Notebook: a 70-residue minibinder against the flagellar rod protein FlgB

The target was the flagellar basal body rod protein FlgB from Planctomycetota; the sequence used may be only one domain of it.

Target sequence: MINLFQTTAIPALEQTAMFAQRRHELLAGNLANVDTPGYRSRDLDVGEFHSALSDSIEASTRPQSVSPSTREDMIRGPRDAMEQVVFHDGSDVSLEHQVTEIAKNQHMHSLAITAMRSQFSLLQAAITERA
Starting binder, the first parent: SEIEKKIAKLIILALSLIIDDGKGIDEKDKEFNEIYDELIDEAPDEFKKEAKKIKEAFKKIKKFYEENSN

Structure prediction before any mutation:
Amino acid sequence: MINLFQTTAIPALEQTAMFAQRRHELLAGNLANVDTPGYRSRDLDVGEFHSALSDSIEASTRPQSVSPSTREDMIRGPRDAMEQVVFHDGSDVSLEHQVTEIAKNQHMHSLAITAMRSQFSLLQAAITERA
Amino acid sequence: SEIEKKIAKLIILALSLIIDDGKGIDEKDKEFNEIYDELIDEAPDEFKKEAKKIKEAFKKIKKFYEENSN
């Protein structure tokens, strides 16, 4: 793995795919328990994740002399955001809302997979170009 | 490189549309297309191919929010 491509968006995209998968499990659980008395709907803080991800990607594109960017630096913020499960305060979350959020999350996962395949293709092309 | 930074910006714009629940879709679309047009004009073919894949993903996400924001 060459250093140039270790500062790309691949680690951030991996975190996005993991985030989407973890979120899907929570949302599917909410859907499965929509009629369960006392069940508190769960989610991840999508806004916090996005902020952490954007910060990590911006840092990775800065000149090296300003801010070091490593794989661990890129994933620390997004990973921490994924560990913060948010509970609804006992309010009902409708079936229609859960289905909509699942669909949104599927778009996020699909985008992450597509973008990651794209980045791997660019990395592979760069390796082949090197003599 | 600048081209790799532009591709990352396209990816972040597409993600931000989902994360912001479709807010600012017109502004994000404008910024996306400005960066995209620069890539198509300047980038090597392999980067253009990958940028086109990201644009297709962005368009699907945009269509979803346009159809579900009634």

Nothing here was measured at the bench: the structures and the effects on binding are all computational predictions.

1. Entry note: the D21Y mutant was predicted to bind the target less tightly than the parent. D21 sat in the loop after the binder's helix 1 and formed a salt bridge with target K104. Y21 had no reliably modelled position, so no contact can be credited to it. The likely reason is the lost charge pairing, since tyrosine has no negative charge to offer a lysine. The parent stayed as it was.

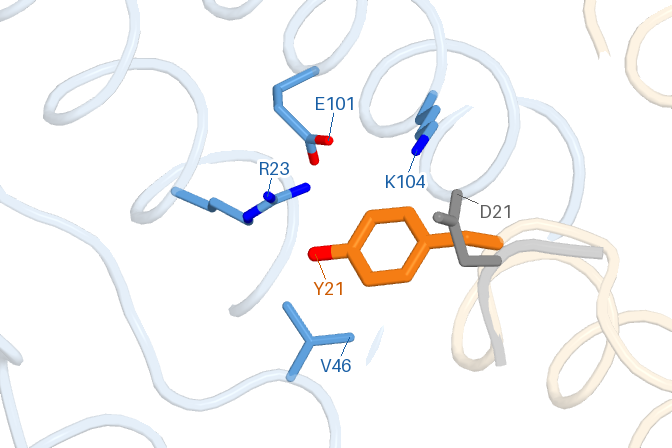
Close-up of D21Y laid onto the earlier design's pose, with the old side chain gray, the new one orange, and target residues R23, V46, E101 and K104 blue. In every panel, a dashed line is a polar contact in that particular model; only those that persist from model to model count as bonds in the text.

2. With I11Q in place, predicted binding was about the same as for the parent. I11, in helix 1, lay against target L13, A115 and Q119. Q11 kept only A115 of those packing contacts, but its side chain hydrogen-bonded to the backbone of A115 and to Q119. The new polar contacts may roughly have paid for the lost greasy ones. The parent was kept, with I11.

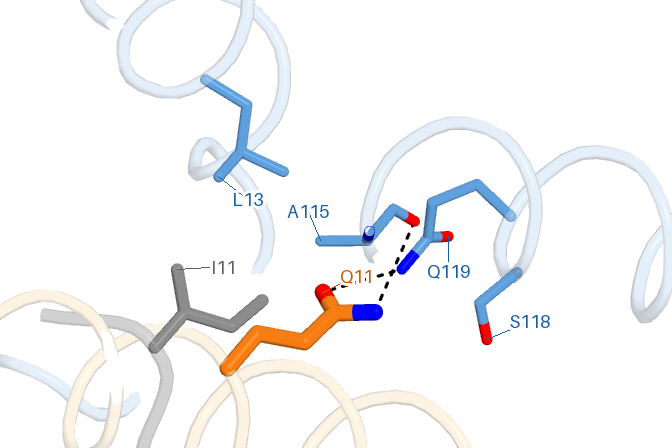
Close-up of I11Q with target residues L13, A115, S118 and Q119.

3. Introduce I19L and what came out was a predicted improvement in binding. I19, near the end of helix 1, rested on target H50, and L19 did the same. The two side chains are equally greasy and differ only in where they branch, so a better fit of shape is possible, but the listed contacts do not show it. L19 was carried forward in the new parent.

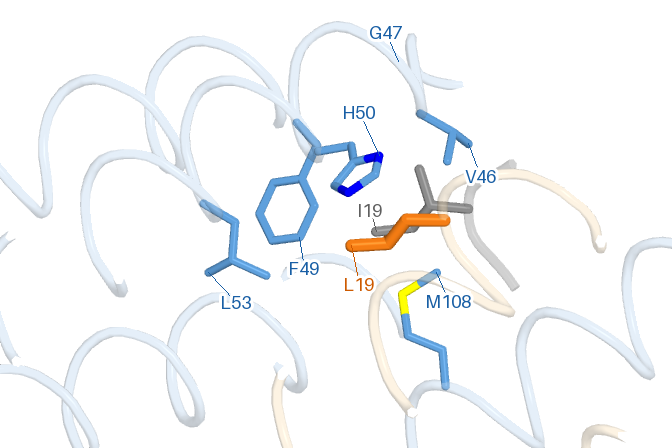
Close-up of I19L with target residues V46, G47, F49, H50, L53 and M108.

4. The binder with A8Q should bind the target more avidly than the parent, by the model's reckoning. A8, in the first half of helix 1, had no steady contact with the target. Q8 reached it: its side chain hydrogen-bonded to the backbone of T7 and lay against T8. A longer, polar side chain probably suited this threonine-lined stretch, where alanine was too short to take part. Q8 joined L19 in the parent.

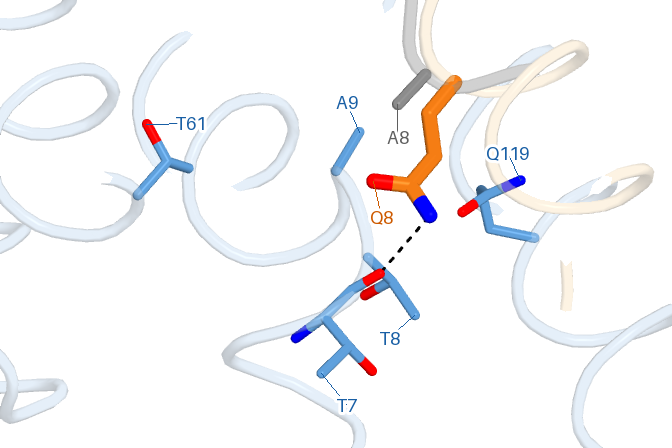
Close-up of A8Q with target residues T7, T8, A9, T61 and Q119.

5. The outcome of A14M for engagement of the target was a large predicted loss. A14, midway along helix 1, touched target L111, and M14 touched it too. Elsewhere, binder E50 gained a contact with S121, while I54 lost its contact with A115. Methionine is much bulkier than alanine, so crowding is a plausible cause. The parent kept A14.

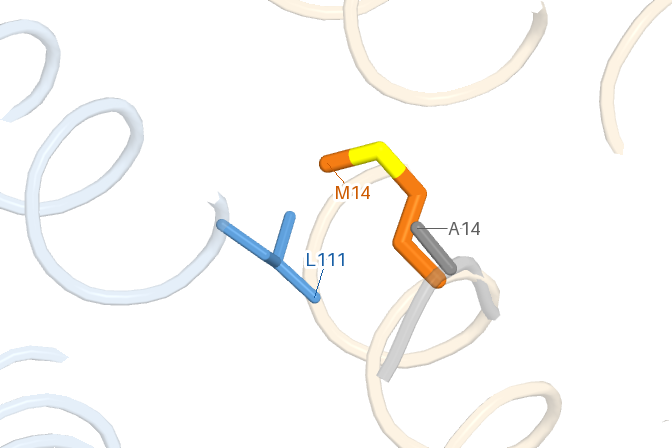
Close-up of A14M with target residue L111.

6. Entry note: the D20Q mutant was predicted to bind the target about as tightly as the parent. D20, at the end of helix 1, hydrogen-bonded to target H50. Q20 still lay against H50, but without that bond. Glutamine is polar and only a little longer, which may be why the swap cost so little. D20 stayed in the parent.

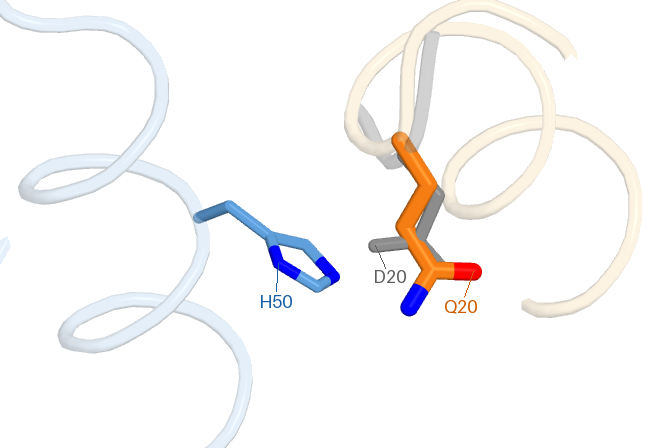
Close-up of D20Q with target residue H50.

7. With I12F in place, predicted binding was stronger than for the parent. I12, in helix 1, only grazed target I57. F12 made fuller contact with I57 and also reached A9 and A12. The larger aromatic ring probably covered more of this greasy patch than isoleucine could. F12 was carried forward, alongside L19 and Q8.

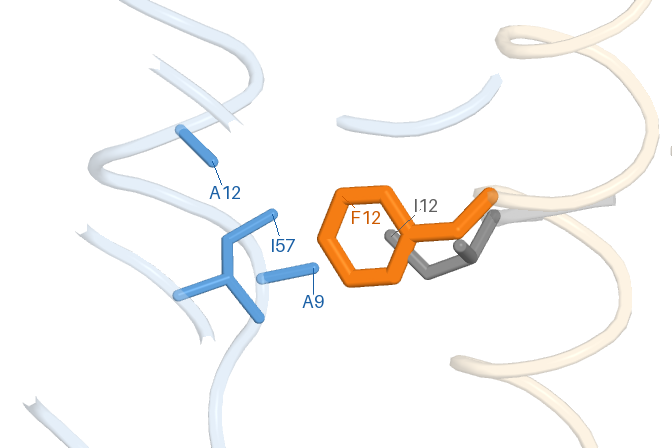
Close-up of I12F with target residues A9, A12 and I57.

8. Introduce E50D and what came out was a large predicted decline in binding. E50, in the binder's helix 3, hydrogen-bonded to target S118 and also lay against S118 and L122. D50 kept only the packing against S118; away from the swap, F12 lost its contact with A12. Aspartate has the same charge but is shorter, so it may not have reached far enough. The parent kept E50.

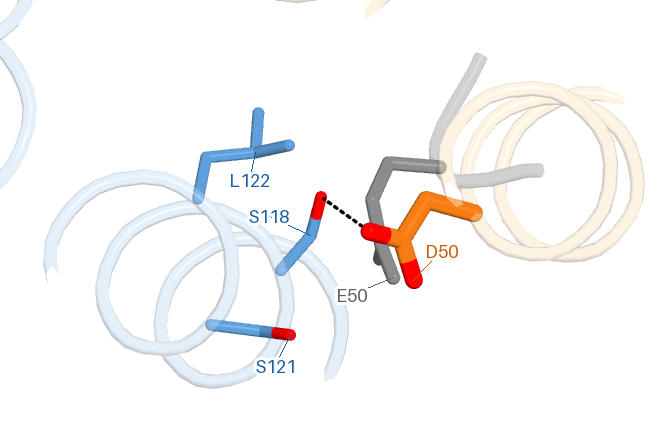
Close-up of E50D with target residues S118, S121 and L122.

9. The binder with A14L should bind the target far less avidly than the parent, according to the predictions. L14 met target L111, just as A14 had. Around it, I18 exchanged H107 for L111, D20 gained packing on H50, I54 let go of A115, and E46 no longer sat near the like-charged E129. Leucine, like the methionine tried here before, was probably too big for the space. The parent kept A14.

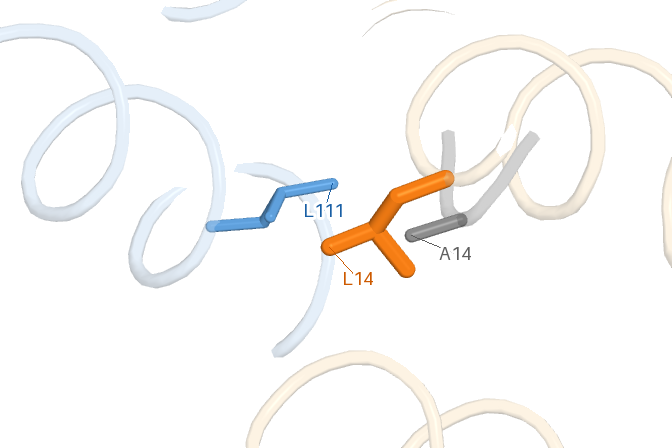
Close-up of A14L with target residue L111.

10. The outcome of E50M for engagement of the target was another large predicted loss. M50 still covered target S118 and L122, but the hydrogen bond to S118 was gone. I54 also lost A115, and E46 no longer sat near E129. Methionine is about as long as glutamate but cannot hydrogen-bond through its side chain in the same way, which probably left S118 unsatisfied. The parent kept E50.

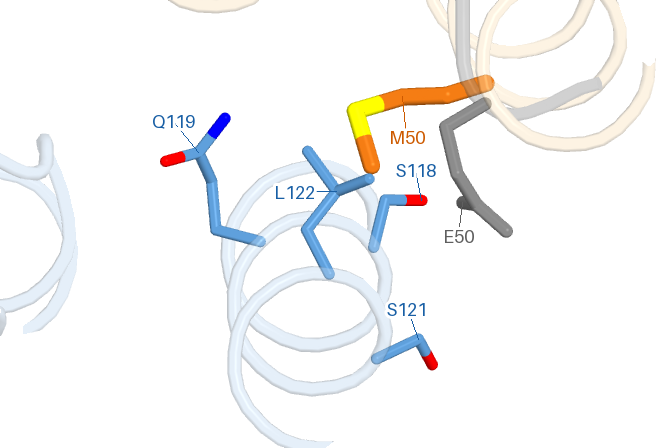
Close-up of E50M with target residues S118, Q119, S121 and L122.

11. Entry note: the E4L/I7H/S16D/K53A mutant was predicted to bind the target more tightly than the parent. In helix 1, E4 had no steady contact, while L4 settled on target L122. I7 had touched only L122; H7 kept it and added hydrogen bonds to S118 and Q119. S16 had grazed H50, and D16 hydrogen-bonded to it. In helix 3, K53 had been idle and A53 merely brushed T114. E50 gained a backbone hydrogen bond to S118 and packing on S121, while F12 lost A12, I18 lost H107 and Y65 lost K104. Polar groups meeting polar groups is a likely theme, but the four swaps came together and their shares cannot be separated. All four entered the new parent.

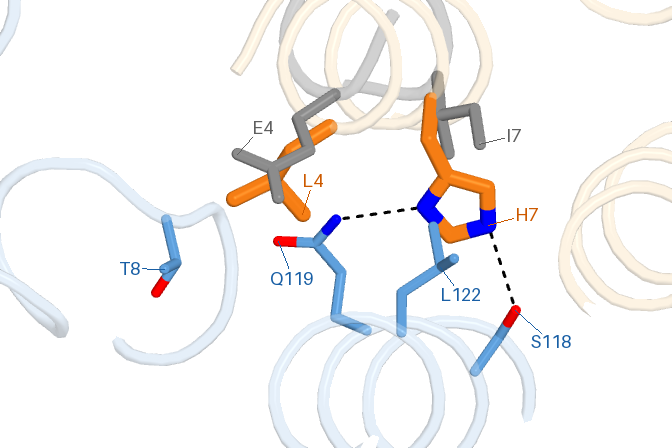
Close-up of I7H and E4L with target residues T8, S118, Q119 and L122.

12. With A57K in place, predicted binding was about the same as for the parent. A57, in helix 3, had only brushed target L111. K57 hydrogen-bonded to S110 and lay along S110, L111 and T114, while Q8 gained a bond to Q119 and I18 regained H107. These added contacts do not explain the flat result; the cost of pinning down a long, flexible lysine may have cancelled them. The parent kept A57.

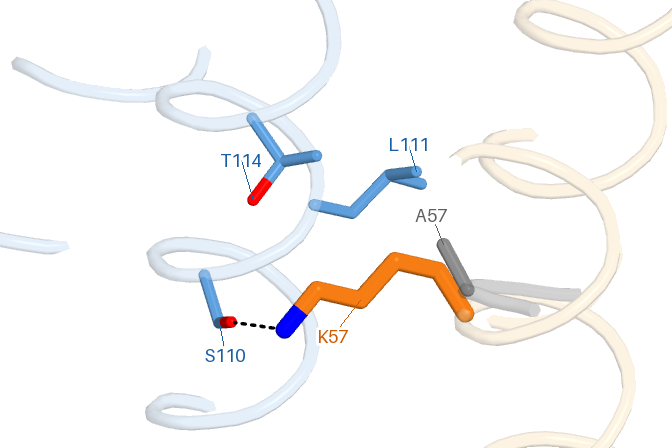
Close-up of A57K with target residues S110, L111 and T114.

13. Introduce L4Q/H7I/Q8A/L19I and what came out was a large predicted decline in binding. Q4 only skimmed target L122, where L4 had sat firmly. I7 kept L122 but lost S118 and Q119, A8 lost both T7 and T8, and I19 held H50 but not F49 or M108. L15 also lost T16, D16 lost its bond to H50, and E50 lost its backbone bond to S118. I18 gained H107. The broad loss of polar and greasy contacts fits the result, though no single swap can be blamed. The parent was unchanged.

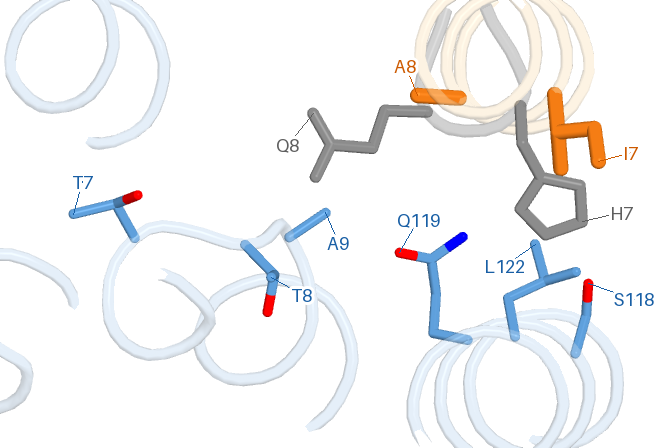
Close-up of H7I and Q8A with target residues T7, T8, A9, S118, Q119 and L122.

14. The binder with A43M should bind the target about as avidly as the parent, on the model's estimate. A43, in the loop before helix 3, had no steady contact. M43 reached target L122, greasy against greasy, but E50 lost S121 and F64 lost A103. The gain and the losses may have balanced. The parent kept A43.

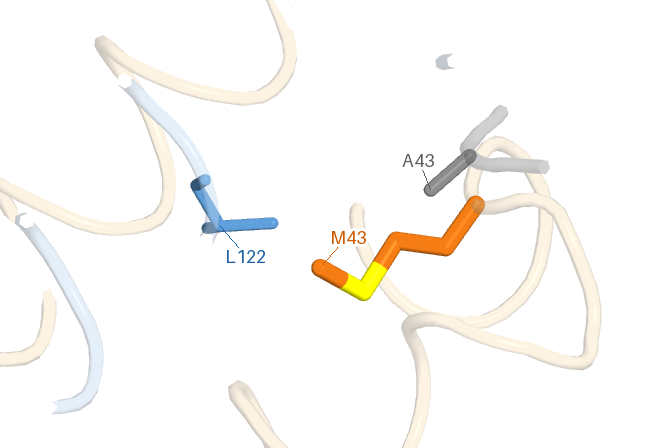
Close-up of A43M with target residue L122.

15. The outcome of A14S for engagement of the target was no real change, as predicted. S14 touched target L111, as A14 had. Serine is nearly as small as alanine, which probably explains why it was tolerated where methionine and leucine were not; its hydroxyl found no recorded partner. The parent kept A14.

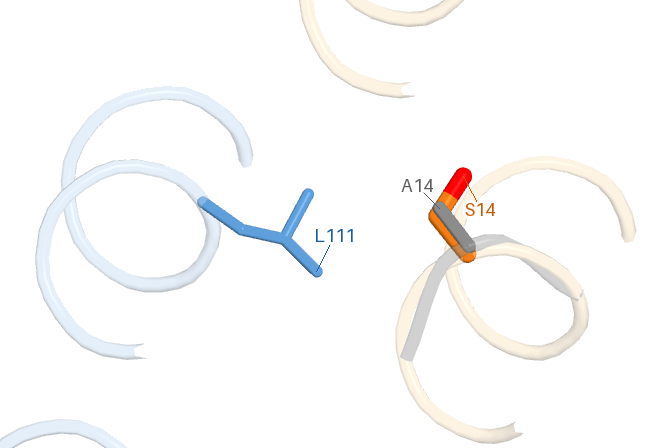
Close-up of A14S with target residue L111.

16. Entry note: the L4K/L19Y/I61V/F64D mutant was predicted to bind the target far less tightly than the parent. K4 gave up target L122 and only grazed L123. Y19 kept F49, H50 and M108 and added V46. In helix 3, V61 held L111 and gained H107, while D64 lost A103 but hydrogen-bonded to H107. H7 lost Q119, and D16 lost its bond to H50. Placing charge where L4 and F64 had offered greasy surface is a likely cause, but the swaps were not tested apart. The parent was unchanged.

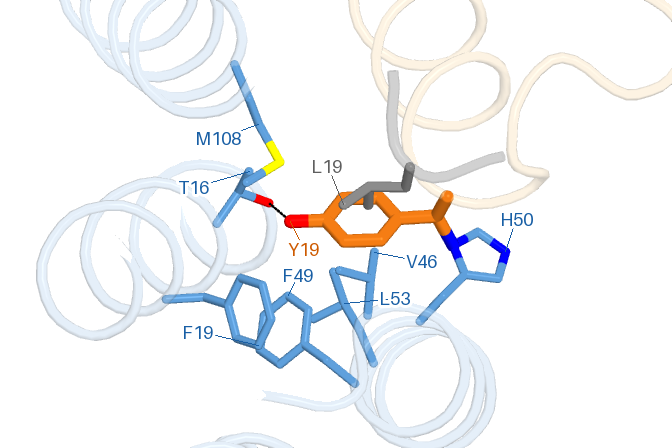
Close-up of L19Y with target residues T16, F19, V46, F49, H50, L53 and M108.

17. With E50D in place, this time in the newer parent, predicted binding was about the same as for the parent. D50 kept the backbone hydrogen bond to target S118 and the packing on S118, S121 and L122. Its side chain bonded to S121 in place of S118, and L4 gained L123. The shorter acid probably did better here than in the earlier background because it still had a serine to bond with. The parent kept E50.

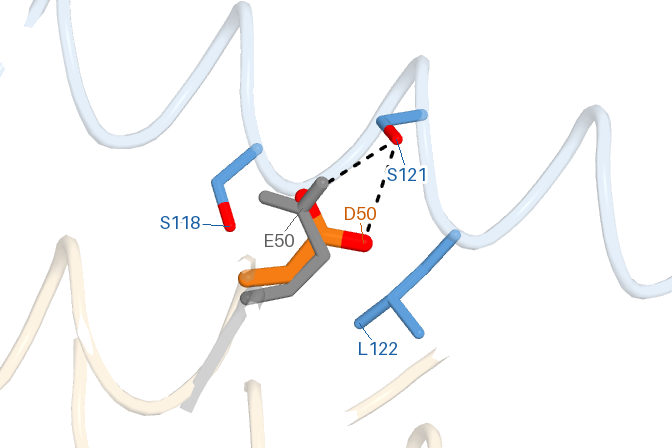
Close-up of E50D in the newer parent with target residues S118, S121 and L122.

18. Introduce I61F and what came out was no predicted shift in binding. I61, in helix 3, lay against target L111. F61 turned up against H107 instead, while I18 picked up L111. One greasy contact seems to have been traded for another, with L111 still covered. The parent kept I61.

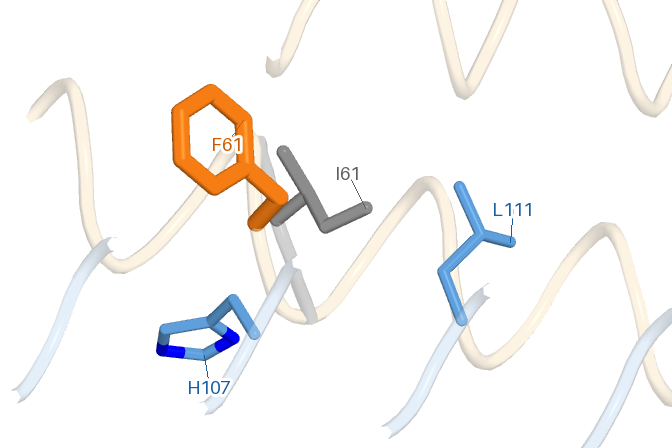
Close-up of I61F with target residues H107 and L111.

The overall best was therefore the E4L/I7H/S16D/K53A mutant, which also carried I19L, A8Q and I12F. It was predicted to bind far better than the starting design.

Final sequence: SEILKKHQKLIFLALDLILDDGKGIDEKDKEFNEIYDELIDEAPDEFKKEAKAIKEAFKKIKKFYEENSN

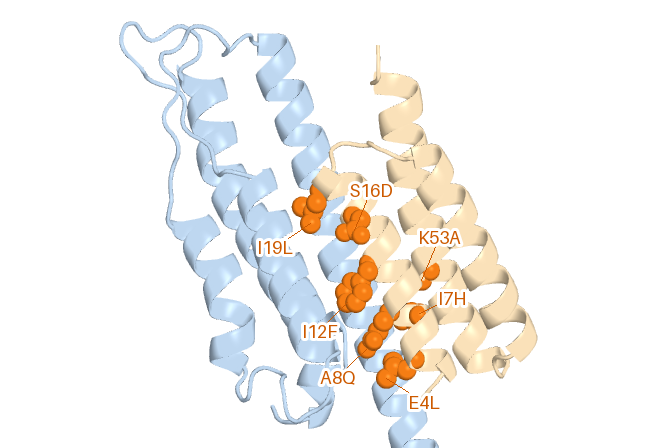
The whole final complex, with the target pale blue, the binder pale orange, and the side chains that differ from the start shown as orange spheres.

What this target wants from a binder, as far as the predictions go, is a greasy helix 1 with polar groups at chosen points, backed by helix 3. Position 12 favored a large aromatic side chain against A9 and I57, and position 19 favored leucine over isoleucine beside H50. Position 8 favored a glutamine long enough to reach T7 and T8. Position 14 wanted something small: alanine or serine was tolerated beside L111, while methionine and leucine were costly.

Position 50 favored an acid that can hydrogen-bond to S118 or S121. Methionine fared badly there, and aspartate held up only in the later background. At position 21, the negative charge facing K104 looks worth keeping. Positions 11, 20, 43, 57 and 61 were forgiving of the single swaps tried, and new contacts there brought no predicted gain.

Leucine at 4, histidine at 7 and aspartate at 16 look favorable against L122, S118 with Q119, and H50 respectively, but they arrived together and remain unproven one by one. The same doubt covers the advice to avoid charge at positions 4 and 64.